Q: The target is the twitching motility protein PilT from Gammaproteobacteria: MKRLLLDTHALLWWLIDDACLGANAKRQIADPSNAVYVSAASIWEISIKQALGKLTLPEDIFTIIEAEDFLPLPMDAFHCQQAGQLPPHHQDPFDRMLIAQAQAEGLTLISADAVFPQYGIRVADARR

The starting antibody Fv is: VH: EVQLVQSGAEVKKPGESLKISCKGSGYRSSMLSIGWVRQMPGKGLEWMGIILAYNSNTRYSPSFQGQVTISADKSISTAYLQWSSLKASDTAMYYCARSRSVLILLLRFNYWGQGTLVTVSS VL: QSVLTQPPSVSGAPGQRVTISCTGSSSNIGAGAEVHWYQQLPGTAPKLLIYGDNNRPSGVPDRFSGSKSGTSASLAITGLQSEDEADYYCQSVDSSTLYLVFGGGTKLTVL

Predicted structure:
């Protein structure tokens, strides 16, 4: 059993069956023995980008995400503080939150971002 | 592995009702987005409609709007295609097929059922 | 009437290359809509062969490929084999109506 955290792109690629999501990543997400988390940070990022017109998704995307049997991962004050204190390898606040949560909660992050492993967290390549 | 298993062949008379089924396995029931495709004898594929499992909304091809009813029972991962009154012209092979994309513009059928032959004759 | 036009039949000898065209319009392929291809072997259900213009699902040999240009798409089959004898359908989604559309189908005969 693995405990997985989807980054925002991996989540979106999963939802639209995008070819960017690799076969190994698909098997891990689909495996019912794995715990798959979706962070409130990703929900926040999608909501902002949708409101800005930068994402074209179904208007009820959050209902779709809720129906996926993924485990919600809320943000707490500890996550927020740790995200702010990360070394400056990555500047995106949503990605820094995901890194902090993966560290604090012992999760393997599914991502294609080459910077994330520099934080010493376990990363599974989303494209593979 | 993803499988779609359809109900068996049907022989019916004009005017009778019919409900055929498509049971999915190997994926989460929340992702039961099932389209129906007709293939008349010796003819090509015709999209009839699709049901989106997450909200139970249906979208019909104009040719089939009002002619059939598409429905689903998420609790048993089953989609249905239903006629209230069959015609001889409904004689065809009927396939169910699953789409993994939630985007309408990216709809394609990743997985297909084996087909249900419906024969309507006097 | 089919929104996507395919030739009714094509043929080729074993080992040869064949192509199957799929011609749409400005509201589907010409608007950038993705094109998908299905293979239907005799007496069987269709199978997804190519998706998103040129992506192969797992288990589909690399001798099958897709391309798209302007309002048209093409399926290419190289190293033609007797088991490739089947019906082939293109499919897209019309960007103006959001309806799923199939081509009329192409019967491939291996000589």
């Amino acid at each position: 059993m693995k405990r997985l955290l989807l980054d925002t792109h991996a989540l979106l690629w999963w939802l639209i069956d995008d070819a960017c999501l690799g076969a190994n990543a698909k098997r891990q997400i689909a495996d019912p023995s794995n715990a798959v988390y979706v962070s409130a940070a990703s929900i926040w990022e999608i909501s902002i980008k949708q409101a800005l017109g930068k994402l074209t998704l179904p208007e009820d995307i959050f209902t779709i995400i809720e129906a996926e049997d993924f485990l919600p991962l809320p943000m707490d004050a500890f996550h927020c503080q740790q995200a702010g204190q990360l070394p400056p390898h990555h500047q995106d606040p949503f990605d820094r939150m995901l890194i902090a949560q993966a560290q604090a909660e012992g999760l393997t992050l599914i991502s294609a971002d080459a910077v994330f492993p520099q934080y010493g967290i376990r990363v599974a390549d989303a494209r593979r | 592995e993803v499988q779609l298993v359809q109900s068996g062949a049907e022989v019916k008379k004009p005017g009778e009702s019919l409900k055929i089924s498509c049971k999915g396995s190997g994926y989460r029931s929340s992702m039961l987005s099932i389209g129906w495709v007709r293939q008349m004898p010796g003819k090509g594929l015709e999209w009839m409609g699709i049901i989106l499992a997450y909200n139970s909304n249906t979208r019909y091809s104009p040719s089939f709007q009002g002619q059939v009813t598409i429905s689903a029972d998420k609790s048993i991962s089953t989609a249905y295609l239903q006629w209230s009154s069959l015609k001889a012209s409904d004689t065809a092979m009927y396939y169910c097929a699953r789409s993994r994309s939630v985007l309408i513009l990216l709809l394609r059928f990743n997985y297909w059922g084996q087909g249900t032959l419906v024969t309507v004759s006097s | 009437q089919s929104v996507l036009t395919q030739p009714p039949s094509v043929s080729g000898a074993p080992g040869q290359r064949v192509t199957i065209s799929c011609t749409g319009s400005s509201s589907n392929i010409g608007a950038g809509a993705e094109v998908h291809w299905y293979q239907q072997l005799p007496g069987t259900a269709p199978k997804l062969l190519i998706y998103g213009d040129n992506n192969r699902p797992s288990g589909v040999p690399d001798r099958f490929s897709g391309s798209k240009s302007g309002t048209s798409a093409s399926l290419a089959i190289t190293g033609l084999q007797s088991e490739d004898e089947a019906d082939y359908y293109c499919q897209s989604v019309d960007s103006s109506t959001l309806y799923l559309v199939f081509g009329g189908g192409t019967k491939l005969t291996v000589l």

How does it sit?

A: With each chain numbered sequentially, VH CDR3 covers target Leu15, Ile16 and Asp17, while VH CDR1 lies along target Glu68 and Asp69. All structures and outcomes here are computed, not measured.

Q: Take VH Ser101 to Tyr with VL Asn55 to Pro. Is that predicted to be the better binder?

A: The serine rests against target Ile16 and hydrogen-bonds to its backbone; the asparagine grazes target Ala19. The design is predicted worse than the start, which remains the baseline. No reliable pose emerges, though tyrosine may crowd the serine's site.

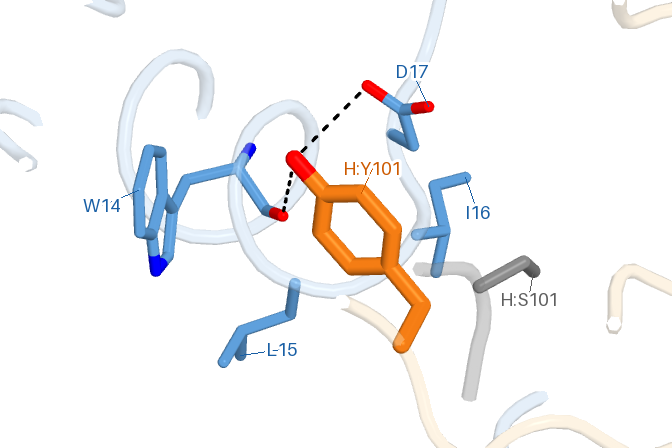
VH Ser101 to Tyr beside target Ile16, with the old side chain gray, the new one orange and target residues blue. Dashes in these pictures mark polar contacts in a single prediction; the text counts only contacts that most of the models share.

Q: VH Arg108 forms a salt bridge with target Asp17 and bonds to its backbone. Would Arg108 to Tyr strengthen the modelled grip?

A: No, the predicted grip weakens. The pose is uncertain, but neutral tyrosine cannot replace the charge pairing, a likely cause.

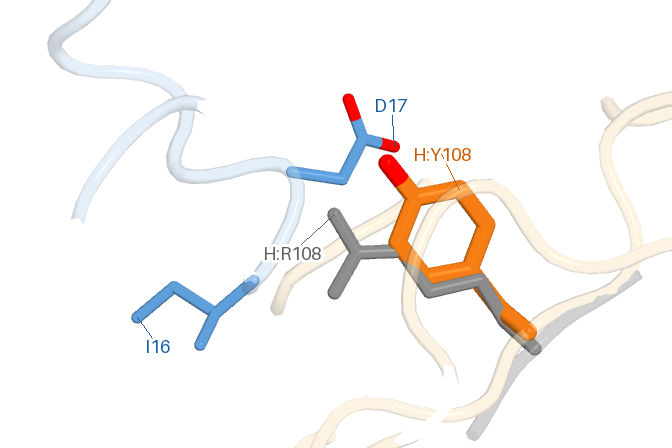
VH Arg108 to Tyr, overlaid on the earlier pose near target Ile16 and Asp17.

Q: What is your verdict on VH Asn55 to Arg, Ser101 to Gly and Arg108 to Asn?

A: The asparagine brushes target Asp60, and the other two hold target Ile16 and Asp17. The verdict is unfavourable: predicted binding goes down, without a dependable pose. Losing the salt bridge plausibly contributes.

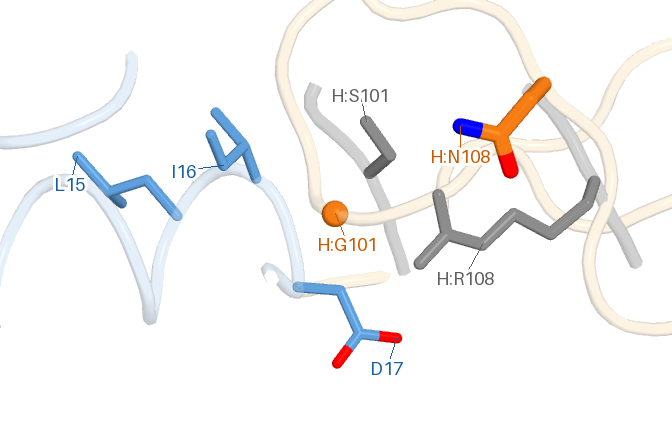
VH Ser101 to Gly and Arg108 to Asn, with target Leu15, Ile16 and Asp17.

Q: Would VH Arg28 to His, Val102 to Trp and Asn110 to Arg raise or lower predicted binding?

A: The arginine contacts target Ile29 and Asp69, the valine sits against target Leu15 and Ile64, and the asparagine hydrogen-bonds to target Asp17. Binding is expected to fall. Placement is unresolved; tryptophan may be too bulky, but any of the three could be responsible.

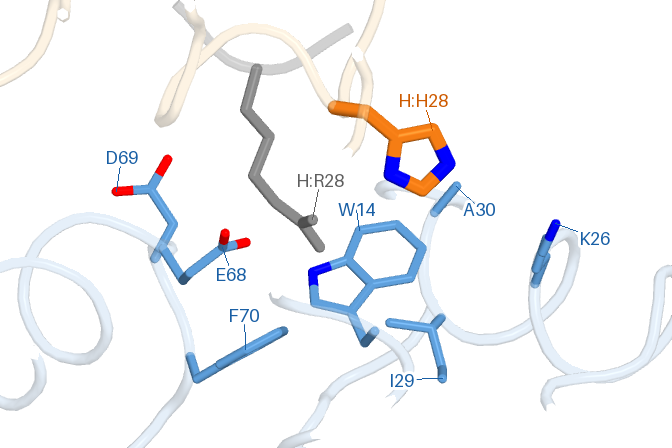
VH Arg28 to His, overlaid on the earlier pose near target Ile29 and Asp69.

Q: VH Ser29 has no lasting target contact. Would you keep or drop Ser29 to Gly?

A: Keep it; predicted binding improves, making this the baseline. Glycine only skims target Ala67, Glu68 and Asp69. However, VH Arg28 gains a bond to target Asp31's backbone, while VH Ser30 loses one to target Ala67. Glycine's flexibility may let the loop settle better.

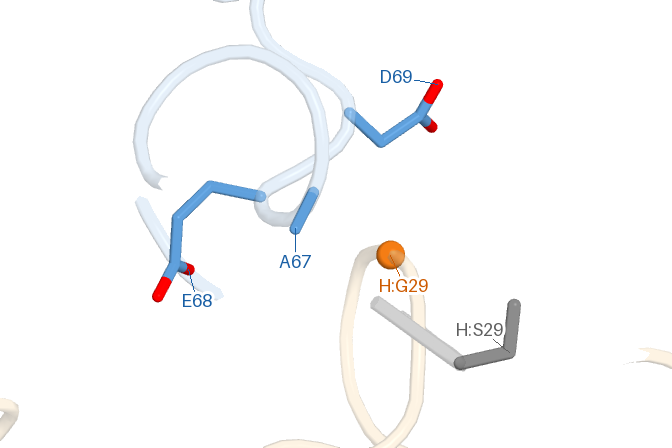
VH Ser29 to Gly near target Ala67, Glu68 and Asp69, with the old binder overlaid on the new pose.

Q: How does a design with VH Arg28 to Met and Leu32 to His compare?

A: The arginine now bonds to the backbone of target Ile29, Asp31, Asn34 and Asp69, and pairs with that last residue's charge; the leucine grazes target Glu68. Modelled binding is far weaker, with no trustworthy pose. Methionine cannot supply that polar network, which probably matters.

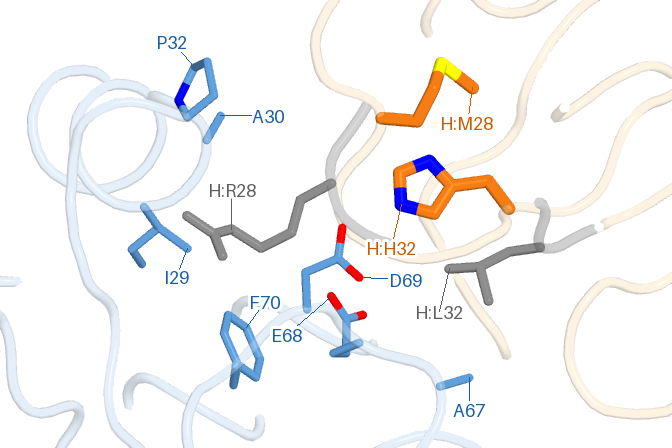
VH Arg28 to Met and Leu32 to His, near target Ile29, Glu68 and Asp69.

Q: Are VH Leu32 to Arg, Asn57 to Asp and Leu107 to Ala predicted to make a better binder?

A: Only Leu32 of these reaches the target, lightly, at Glu68. The design is predicted better, and all three edits join the baseline. VH Arg32 forms a salt bridge with target Glu68 and bonds to target Leu15's backbone. The others make no stable contact, so arginine is the likeliest contributor, though no design isolates it.

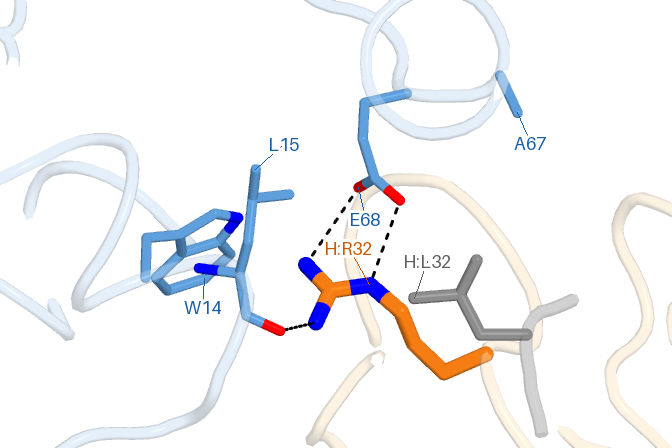
VH Leu32 to Arg, with target Leu15 and Glu68.

Q: VH Arg108 still holds target Asp17. Would Arg108 to Asn alone be expected to tighten binding?

A: No, the computed grip weakens greatly. Asparagine scarcely reaches the aspartate, and VH Arg32 loses its backbone bond. Both length and positive charge appear important here.

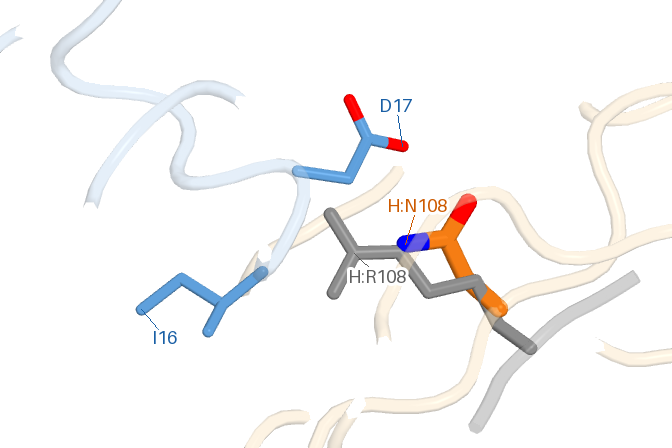
VH Arg108 to Asn, beside target Ile16 and Asp17.

Q: How would you judge VH Ser33 to Ile with Arg100 to Gln?

A: The serine has no regular target partner; the arginine bonds to target Trp14's backbone and forms a salt bridge with target Asp17. The verdict is favourable: predicted binding rises, and both edits carry forward. Glutamine still leans on the aspartate, isoleucine stays off the target, and VH Arg32 settles against target Glu68 while losing its backbone bond. These contacts do not clearly explain the gain.

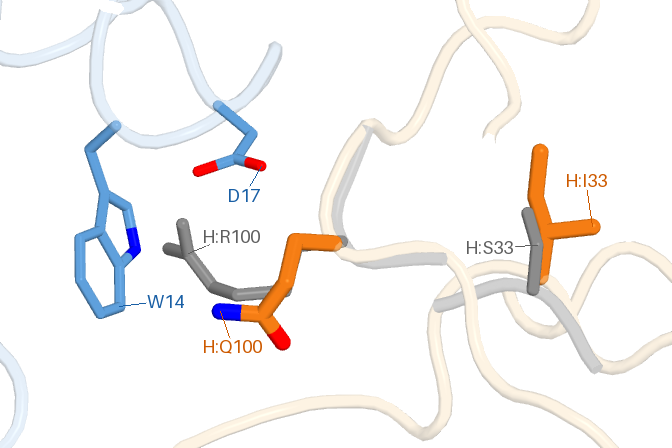
VH Arg100 to Gln and Ser33 to Ile, with target Trp14 and Asp17.

Q: Should VH Val102 to Ala with VL Asn55 to Ser raise or lower modelled binding?

A: The valine touches target Leu15 and Ile64, the asparagine target Ala19. Predicted binding stays about level, so the baseline stands. Both side-chain contacts fade, but alanine keeps the backbone-to-backbone hydrogen bond with target Leu15, which may matter more.

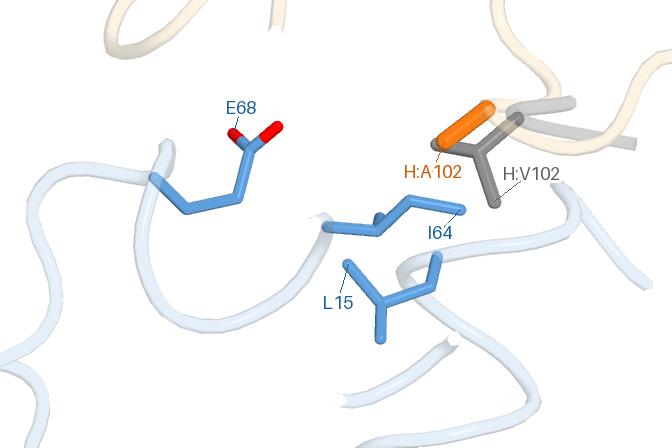
VH Val102 to Ala, near target Leu15 and Ile64.

Q: Would you keep VH Gly29 to His with Ile104 to Tyr?

A: The glycine brushes target Glu68 and Asp69; the isoleucine lacks a consistent contact. Drop this design, as predicted binding suffers badly. Histidine meets target Trp14 but may disturb the loop, while tyrosine finds no steady partner.

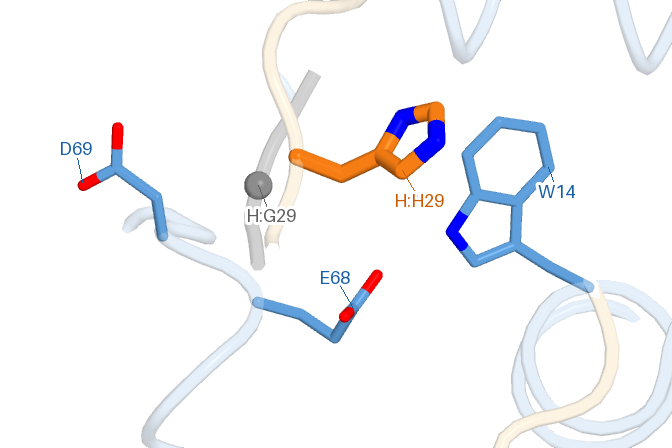
VH Gly29 to His, with target Trp14, Glu68 and Asp69.

Q: From that same glancing glycine and unengaged isoleucine, how do VH Gly29 to Ser and Ile104 to Pro compare?

A: The design is predicted to bind more weakly than the baseline. Serine grazes target Trp14 and Glu68, proline stays unengaged, and VH Arg32 loses its packing against target Glu68. This fits the earlier preference for glycine, although proline could also contribute.

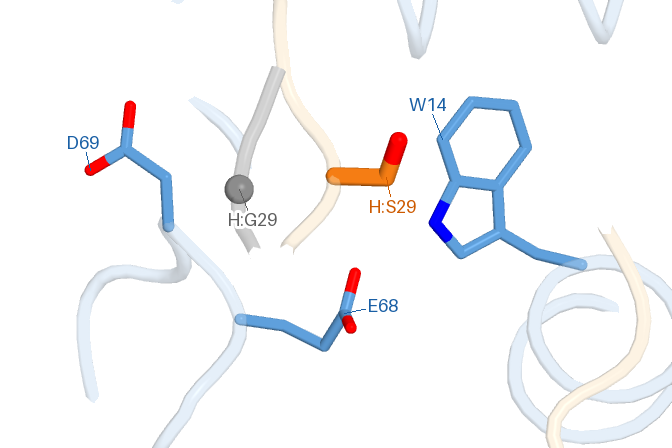
VH Gly29 to Ser, near target Trp14 and Glu68.

Q: Is VH Leu52 to Trp with Val102 to Ile predicted to bind better?

A: The leucine has no persistent target contact, while the valine lies against target Leu15 and Ile64. The design is predicted worse. Isoleucine preserves valine's contacts and tryptophan adds none, leaving the loss unexplained.

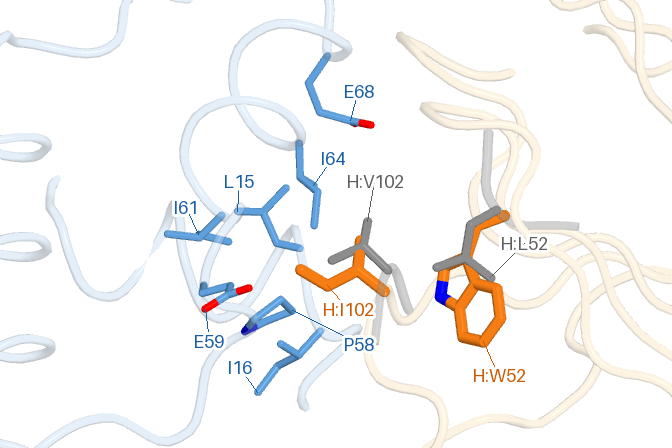
VH Val102 to Ile and Leu52 to Trp, with target Leu15, Pro58 and Ile64.

Q: Would VH Gly29 to Lys with Ile104 to Tyr be expected to strengthen the grip?

A: The glycine still skims target Glu68 and Asp69, with the isoleucine uninvolved. The predicted grip is far weaker. Lysine only brushes target Glu68, forming no salt bridge, and VH Arg32 loses its packing there. A side chain may again hinder the loop, but the tyrosine, though without stable contact, could share the blame.

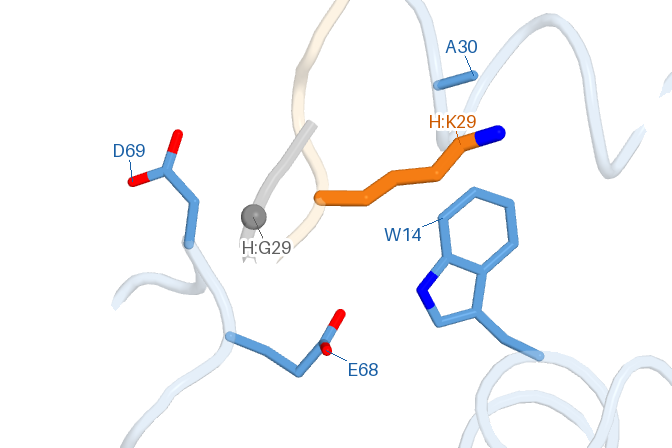
VH Gly29 to Lys, near target Glu68 and Asp69.

Q: Which design is best overall?

A: The one carrying VH Ser29 to Gly, Leu32 to Arg, Ser33 to Ile, Asn57 to Asp, Arg100 to Gln and Leu107 to Ala. It is predicted to bind far better than the start, with a confidently modelled interface: VH: EVQLVQSGAEVKKPGESLKISCKGSGYRGSMRIIGWVRQMPGKGLEWMGIILAYNSDTRYSPSFQGQVTISADKSISTAYLQWSSLKASDTAMYYCARSQSVLILLARFNYWGQGTLVTVSS VL: QSVLTQPPSVSGAPGQRVTISCTGSSSNIGAGAEVHWYQQLPGTAPKLLIYGDNNRPSGVPDRFSGSKSGTSASLAITGLQSEDEADYYCQSVDSSTLYLVFGGGTKLTVL

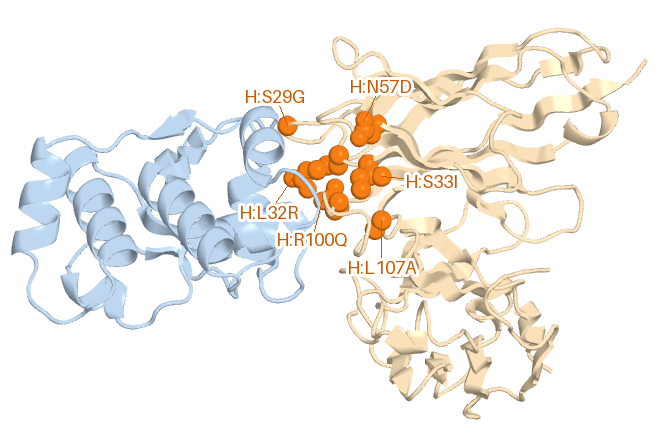
The final complex, with the target pale blue, the binder pale orange and side chains differing from the start as orange spheres.

Q: What does this target want from a binder?

A: The predictions favour arginines at VH 28, 32 and 108, facing target Asp69, Glu68 and Asp17 respectively, with glycine at VH 29. Charge needs placement: neutral glutamine serves at VH 100.

The favoured interface also has VH Ser101 and Val102 hydrogen-bonding to the target backbone, VH Leu103 and Leu106 covering target Ile16, and aromatic VH Tyr54 and VL Tyr51 against target Ile64 and Ala19 respectively.

The predictions argue against replacing VH Arg108 or Gly29. Less certainly, since those edits come in combinations, they discourage removing VH Arg28 or enlarging VH 101 and 102.